Client: The target is a BrnT family toxin from Paracoccaceae: MNTFECDKAKAKSNFEKHNLKFTDAARGIKAGFALTAKSPLSDEHDEERNLSIIGRAGRRAMVAIWTPRGGNVRLISVRHARDKEQEAFDAYIRQTN
The starting minibinder is: SEEEEENALVLALLMEQLKELVARFKAAKSGGSRKSNKAAYKLSKKILSIARKIIEFAKKYPSKNKELREYFRVALSVLRRAERELRR

The predicted pose of the binder on its target:
């Protein structure tokens, strides 16, 4: 199955807080619509953590925090891109298109 | 912190832009035509702009993170090369 991993209670609370679905973020990461960077907090959490910014047509981008698990994606949280992240993402997209 | 994550993602996006511009610059320099040389010059100006943004951002938001400090070092190197190219 080409699914993702997560804590289901965290996915629910994340949706209640941000109105963002883990499923949409996972789809964006796997489809290659995302730019991914290593989180500066990986050492603090004693595991590799990645940040992915995922574009959405006509809407603010999502930022997913996730860790690799055996070639799969384990989602930790998903939030809206902040203004600086959105501005940088928009500039990156304009350059590549 | 969330600010550290925001800064890291912004720097990563700027760094990807810089990498793409440098690759296109090298391709344009290999061409040797008048069009390719004009493209290389325009790319040098864009490279300068992005490299300056990376440097300014890294100075404003200093980080002990090893990877982010490497972005700063690479951006400085690329900036110096772009400045030389534009003086020719």
């Amino acid at each position: 199955m080409n699914t993702f991993e997560c804590d289901k209670a965290k996915a629910k609370s994340n949706f209640e807080k941000h109105n963002l679905k883990f499923t949409d973020a996972a789809r964006g990461i796997k489809a290659g619509f995302a730019l991914t960077a290593k989180s500066p907090l990986s050492d603090e959490h004693d595991e590799e953590r990645n940040l992915s910014i995922i574009g959405r047509a006509g809407r603010r981008a999502m930022v997913a925090i996730w860790t690799p698990r055996g070639g799969n994606v384990r989602l930790i949280s998903v939030r809206h891109a902040r203004d600086k992240e959105q501005e940088a993402f928009d500039a990156y997209i304009r350059q590549t298109n | 912190s969330e600010e550290e994550e925001e800064n890291a993602l912004v720097l990563a996006l700027l760094m990807e832009q810089l990498k793409e511009l440098v690759a296109r610059f090298k391709a344009a320099k290999s061409g040797g035509s008048r069009k390719s040389n004009k493209a290389a010059y325009k790319l040098s100006k864009k490279i300068l702009s992005i490299a300056r943004k990376i440097i300014e951002f890294a100075k404003k938001y200093p980080s002990k993170n090893k990877e982010l400090r490497e972005y700063f070092r690479v951006a400085l190197s690329v900036l110096r090369r772009a400045e030389r190219e534009l003086r020719r």

Consultant: All structures and binding effects here are computed predictions, not experimental findings.

Client: Binder E4 grazes target P40 and L41, while L13 rests against target L35, I53, A88, F89 and Y92. With E4->D + L13->F, which way would binding move?

Consultant: Sharply downward, most likely. No reliable pose emerges. Phenylalanine may be too bulky for this hydrophobic patch, though the shorter D4 could contribute. The starting design remains the parent.

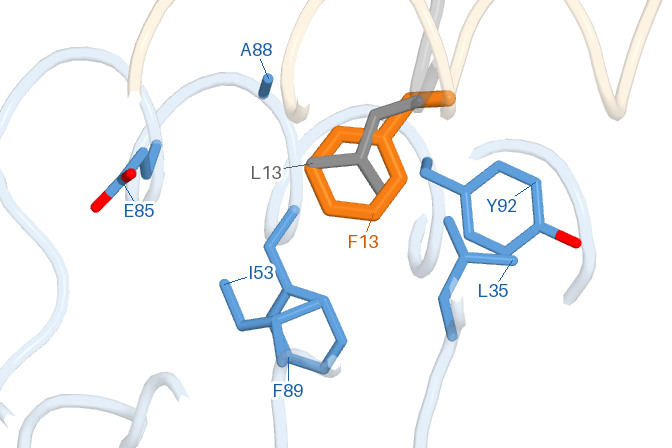
L13->F near target L35, I53, A88, F89 and Y92, with the old side chain gray, the new one orange and target residues blue. Throughout, dashed lines are the polar contacts of just the one model drawn; the text follows the consensus of the predictions, so the two can differ.

Client: Binder E5 lies against target L41 and L51. Might E5->H + L13->Y bind more poorly?

Consultant: Yes, far poorer binding is expected, again without a trustworthy pose. Both failed designs put an aromatic ring at 13, which suggests crowding, but neither isolates it. The parent stays.

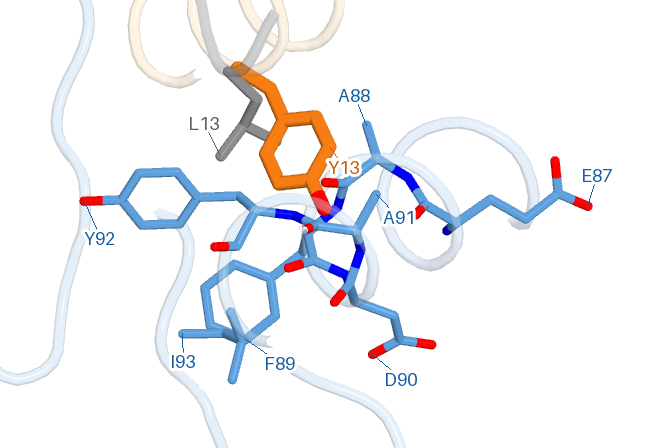
L13->Y laid onto the parent's pose, near target A88, F89 and Y92.

Client: Binder E6 touches target R82, K84 and E85; E20 hydrogen-bonds to target Q95 and touches T96. Would E6->H + E20->V make the binder better?

Consultant: Probably, yes. H6 keeps touching R82 and hydrogen-bonds to E85, while V20 rests against Q95. Binder E3 gains a salt bridge to R82, and E5 a hydrogen bond to target S39. Replacing an acid beside E85 with a hydrogen-bond donor plausibly helps, though V20 may share the credit. This becomes the parent.

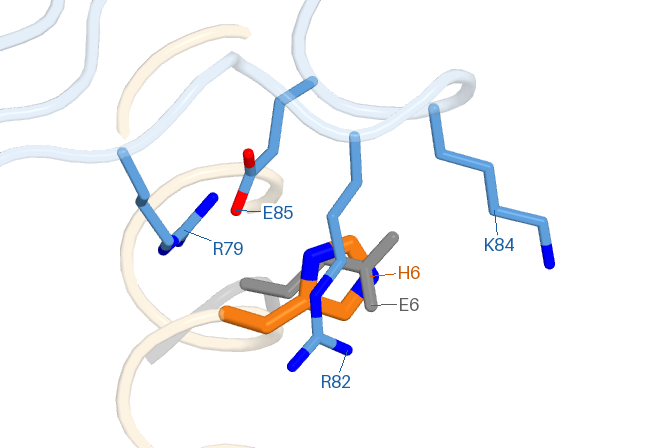
E6->H among target R79, R82, K84 and E85.

Client: Binder L13 now contacts target L35, I53, E85, A88 and F89, and Q17 contacts target A91 and Y92. L13->I + Q17->H: keep or toss?

Consultant: Keep; predicted binding improves, so both carry forward. I13 holds the same partners, and H17 adds Q95. Binder L14 also reaches target A88, and R24 hydrogen-bonds to the Q95 backbone. The first helix may sit more snugly, through either substitution or both.

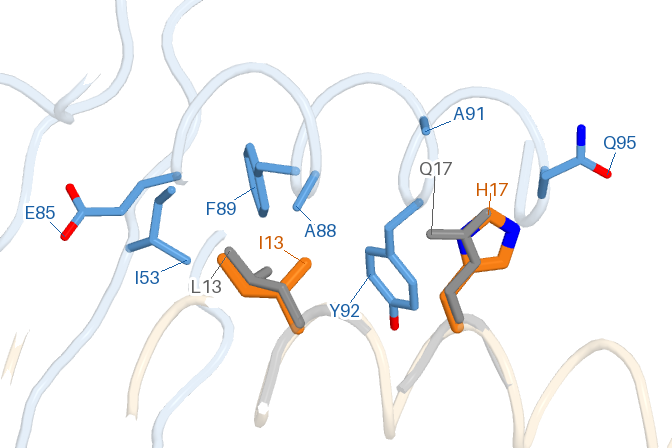
L13->I + Q17->H with target I53, A88, F89, A91, Y92 and Q95.

Client: Binder E16 lies on target L35 and Y92, and E67, in the third helix, skims target K38. Does E16->Q + E67->Q weaken or strengthen the grip?

Consultant: It is predicted to strengthen it, giving a new parent. Both glutamines keep the old partners, so contacts don't explain the gain. A neutral amide may be easier than a charge to bury against L35 and Y92.

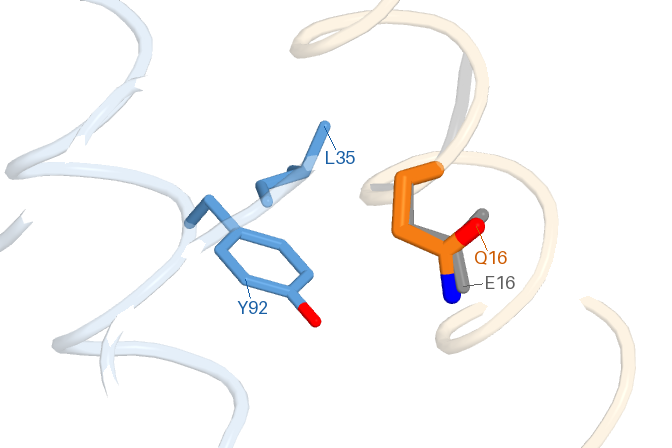
E16->Q beside target L35 and Y92.

Client: Binder F57, in the second helix, just brushes target K84; L76, in the third, has no lasting target contact. Would dropping F57->Y + L76->I from the panel mean missing a better binder?

Consultant: No, it should bind about the same. Neither new residue holds a steady contact, so these conservative changes probably lie too far out to matter. The parent stays.

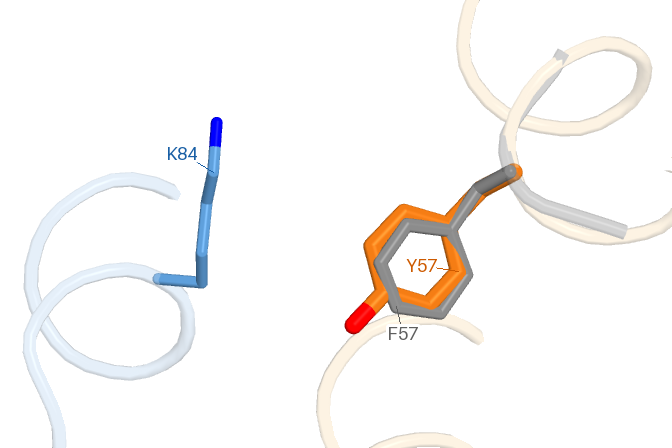
F57->Y near target K84.

Client: Binder E3 forms a salt bridge with target R82, and R24 hydrogen-bonds to the target Q95 backbone. Where would E3->K + R24->Y move binding?

Consultant: Probably nowhere. K3 loses the bridge, but binder E2 takes it over, and Y24 leans on Q95 instead of bonding to it. These replacements may offset the losses. The parent is unchanged.

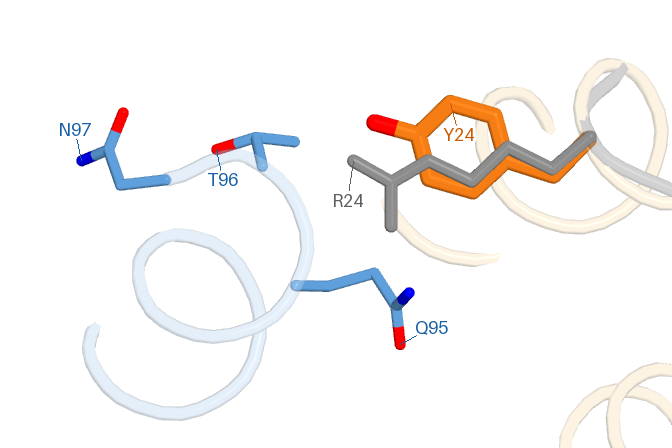
R24->Y near target Q95, T96 and N97.

Client: Binder E5 hydrogen-bonds to target S39, pairs with R49 and touches L41 and L51. H6 touches target R82 and hydrogen-bonds to E85. Might E5->V + H6->W bind more poorly?

Consultant: Yes, much poorer binding is expected. V5 retains only L41 and L51, W6 only R82, and binder E3 loses its salt bridge. Stripping out so many polar links is the likely cost. Neither substitution is kept.

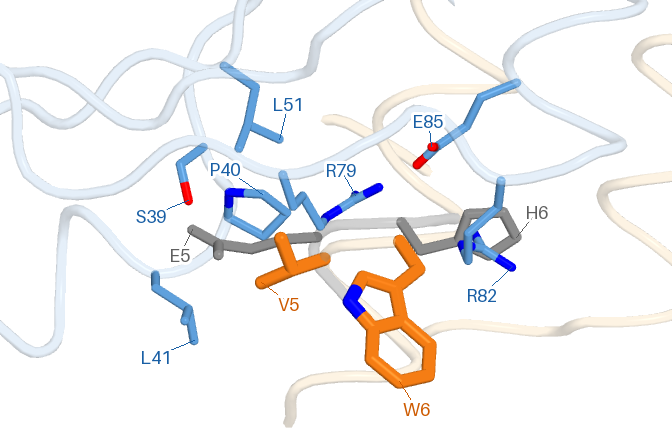
E5->V + H6->W with target S39, L41, L51, R82 and E85.

Client: Binder F57 and Q67 only graze target K84 and K38, respectively. Would F57->Y + Q67->N be an improvement?

Consultant: Probably not; it looks worse, so the parent stands. Both light contacts persist and offer no explanation. Since Y57 appeared in a design with no predicted change, suspicion falls tentatively on the shorter N67.

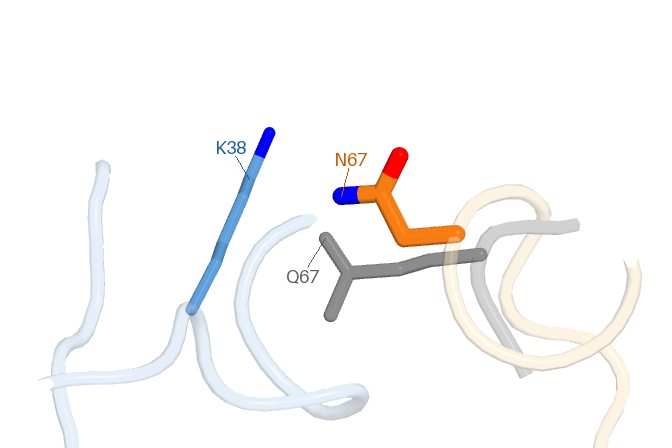
Q67->N near target K38.

Client: Binder E4 sits at the fringe of target P40 and L41, as Q67 does at K38. E4->S + Q67->M: keep or toss?

Consultant: Toss; predicted binding worsens. S4 stays peripheral, M67 settles against K38 and P40, and binder Y71 hydrogen-bonds to the K38 backbone. However, binder I13 loses target E85. Extra contact at the edge may come at the center's expense.

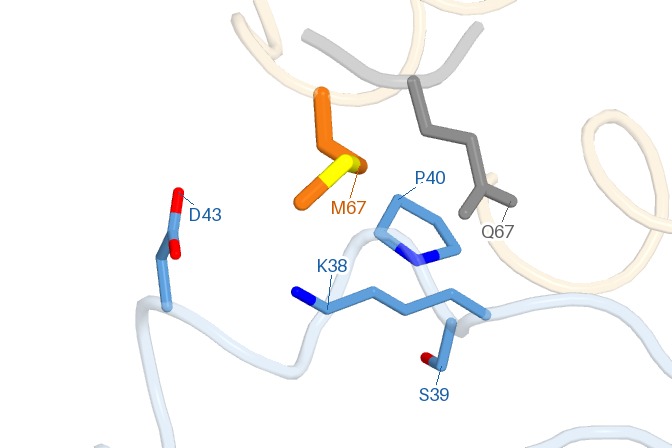
Q67->M near target K38, S39, P40 and D43, with the parent laid onto the new pose.

Client: Binder A12 barely reaches target L35 and A37, while H17 lies against target A91, Y92 and Q95. Does A12->I + H17->F loosen or tighten the grip?

Consultant: It is expected to loosen it, and the parent stays. I12 presses on A37, and F17 keeps the same partners. Binder E5 leaves target S39 and L41, gaining I65 and R79. Added bulk at 12 may nudge the helix, although losing histidine's polarity could also matter.

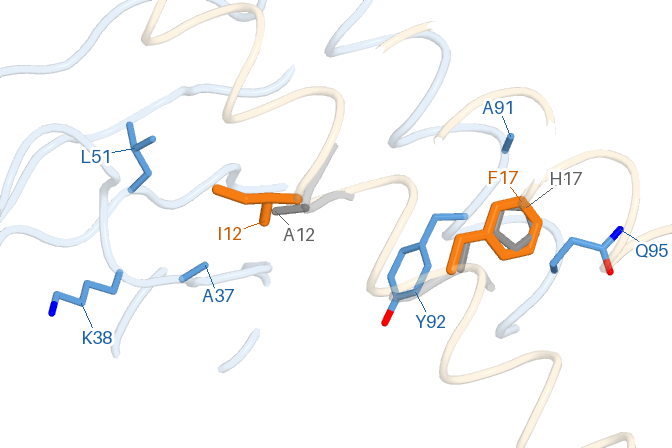
A12->I + H17->F with target A37, A91, Y92 and Q95.

Client: Binder H6 touches target R82 and hydrogen-bonds to E85; N37 has no steady target partner. If I drop H6->E + N37->K, do I miss a better binder?

Consultant: No, drop it; predicted binding declines. E6 touches R82, K84 and E85 without the hydrogen bond, and binder E5 loses its bridge to target R49. K37 makes no steady contact either, so the reversal at 6 is the likelier cause, supporting histidine beside the acidic E85.

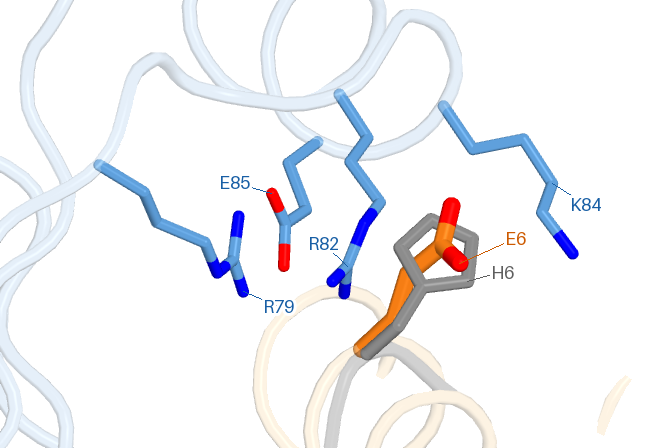
H6->E among target R79, R82, K84 and E85.

Client: Binder I13 nestles among target L35, I53, E85, A88 and F89, and K46, in the second helix, hydrogen-bonds to target Q95. Which way would I13->W + K46->S move binding?

Consultant: Downward, most likely. The pose shifts: W13 leaves A88 and F89, reaches target S52 and V63, and hydrogen-bonds to the backbone of L35 and L51. S46 hardly reaches Q95, and binder E5 loses target S39 and R49. The ring seems to fit only by displacing the binder, though S46 may also cost something. The parent is retained.

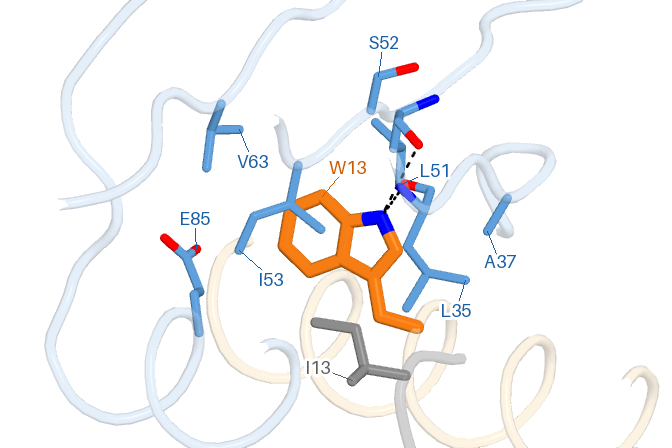
I13->W with target L35, L51, S52, I53, V63 and E85.

Client: Binder E2 has no stable target contact, while L9 sits against target L51, I53, V63 and E85. Might E2->Q + L9->M bind more poorly?

Consultant: No; binding should be similar. Q2 brushes target R82, and M9 keeps every partner but V63. A flexible hydrophobic side chain apparently serves here too, but the parent stays.

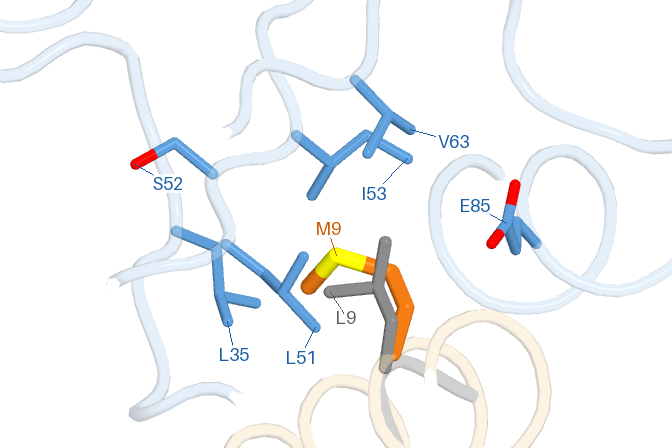
L9->M with target L51, I53, V63 and E85.

Client: Binder V10 touches target K84 and E85, and K46 hydrogen-bonds to target Q95. Would V10->L + K46->R improve the binder?

Consultant: Probably not; it looks far worse, and neither is kept. R46 preserves the hydrogen bond, but L10 touches only K84. Binder I13 also loses E85, and L14 loses target A88. The longer leucine may pry the two helices apart, although it isn't tested alone.

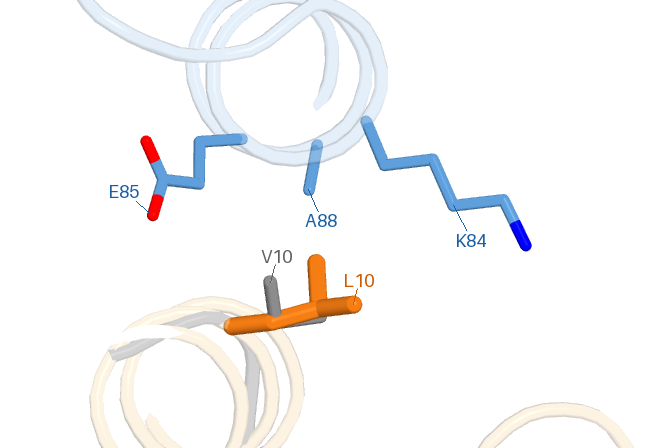
V10->L beside target K84, E85 and A88.

Client: Binder L21 has no persistent target contact, and N65, in a loop, rests on target P40. L21->M + N65->V: keep or toss?

Consultant: Toss; binding is predicted to worsen. M21 only skims target Q95 and T96, V65 lets go of P40, and binder K46 loses its bond to Q95. Valine may suit this loop less well, since asparagine adopts turn shapes more readily.

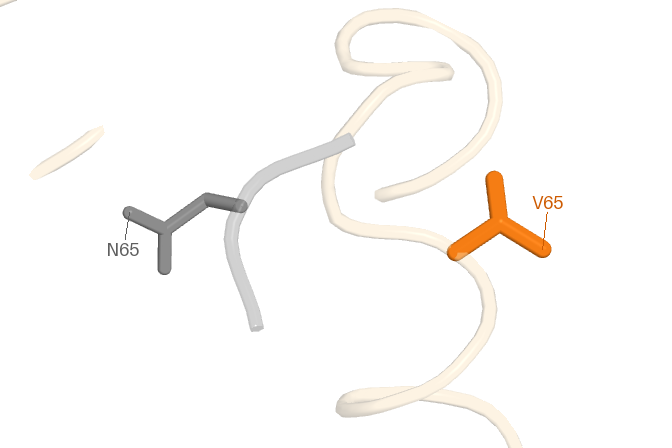
N65->V with the parent laid onto the new pose and no target residue close enough to draw.

Client: Which design is best overall?

Consultant: The one carrying E6->H + L13->I + E16->Q + Q17->H + E20->V + E67->Q. It has a confidently modelled interface and is predicted to bind far better than the starting design.
Its sequence is: SEEEEHNALVLAILMQHLKVLVARFKAAKSGGSRKSNKAAYKLSKKILSIARKIIEFAKKYPSKNKQLREYFRVALSVLRRAERELRR

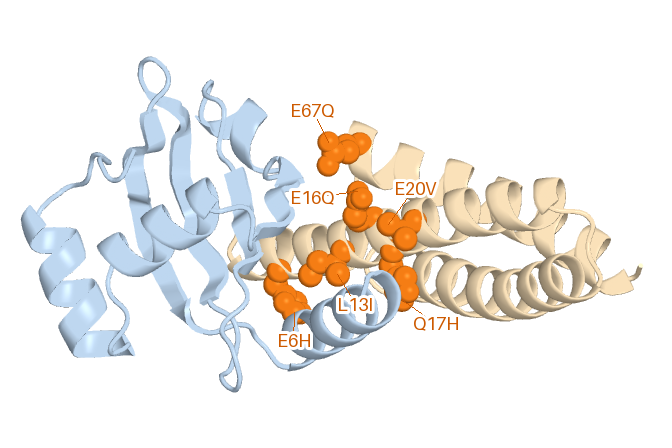
The final complex, with the target pale blue, the binder pale orange and the substituted side chains as orange spheres.

Client: What does this target want from a binder?

Consultant: The predictions favor one helix carrying most of the interface, though paired substitutions make individual credit uncertain. Its center wants aliphatic side chains: leucine or methionine at 9 against target L51 and I53, compact valine at 10 against K84 and E85, and isoleucine at 13 among L35, I53, A88 and F89.

At one end, the predictions favor glutamate at binder 5 for target S39 and R49, histidine at 6 for E85, and an acid near R82. At the other, they favor glutamine at 16 and histidine at 17 around target Y92, valine at 20 by T96, and hydrogen-bond donors such as binder R24 and K46 near Q95. Binder N65, on target P40, and Q67 are best retained.

They argue against aromatic rings at binder 13, extra bulk at 10 or 12, an acid at 6, and trading the polar pair at 5 and 6 for hydrophobic residues.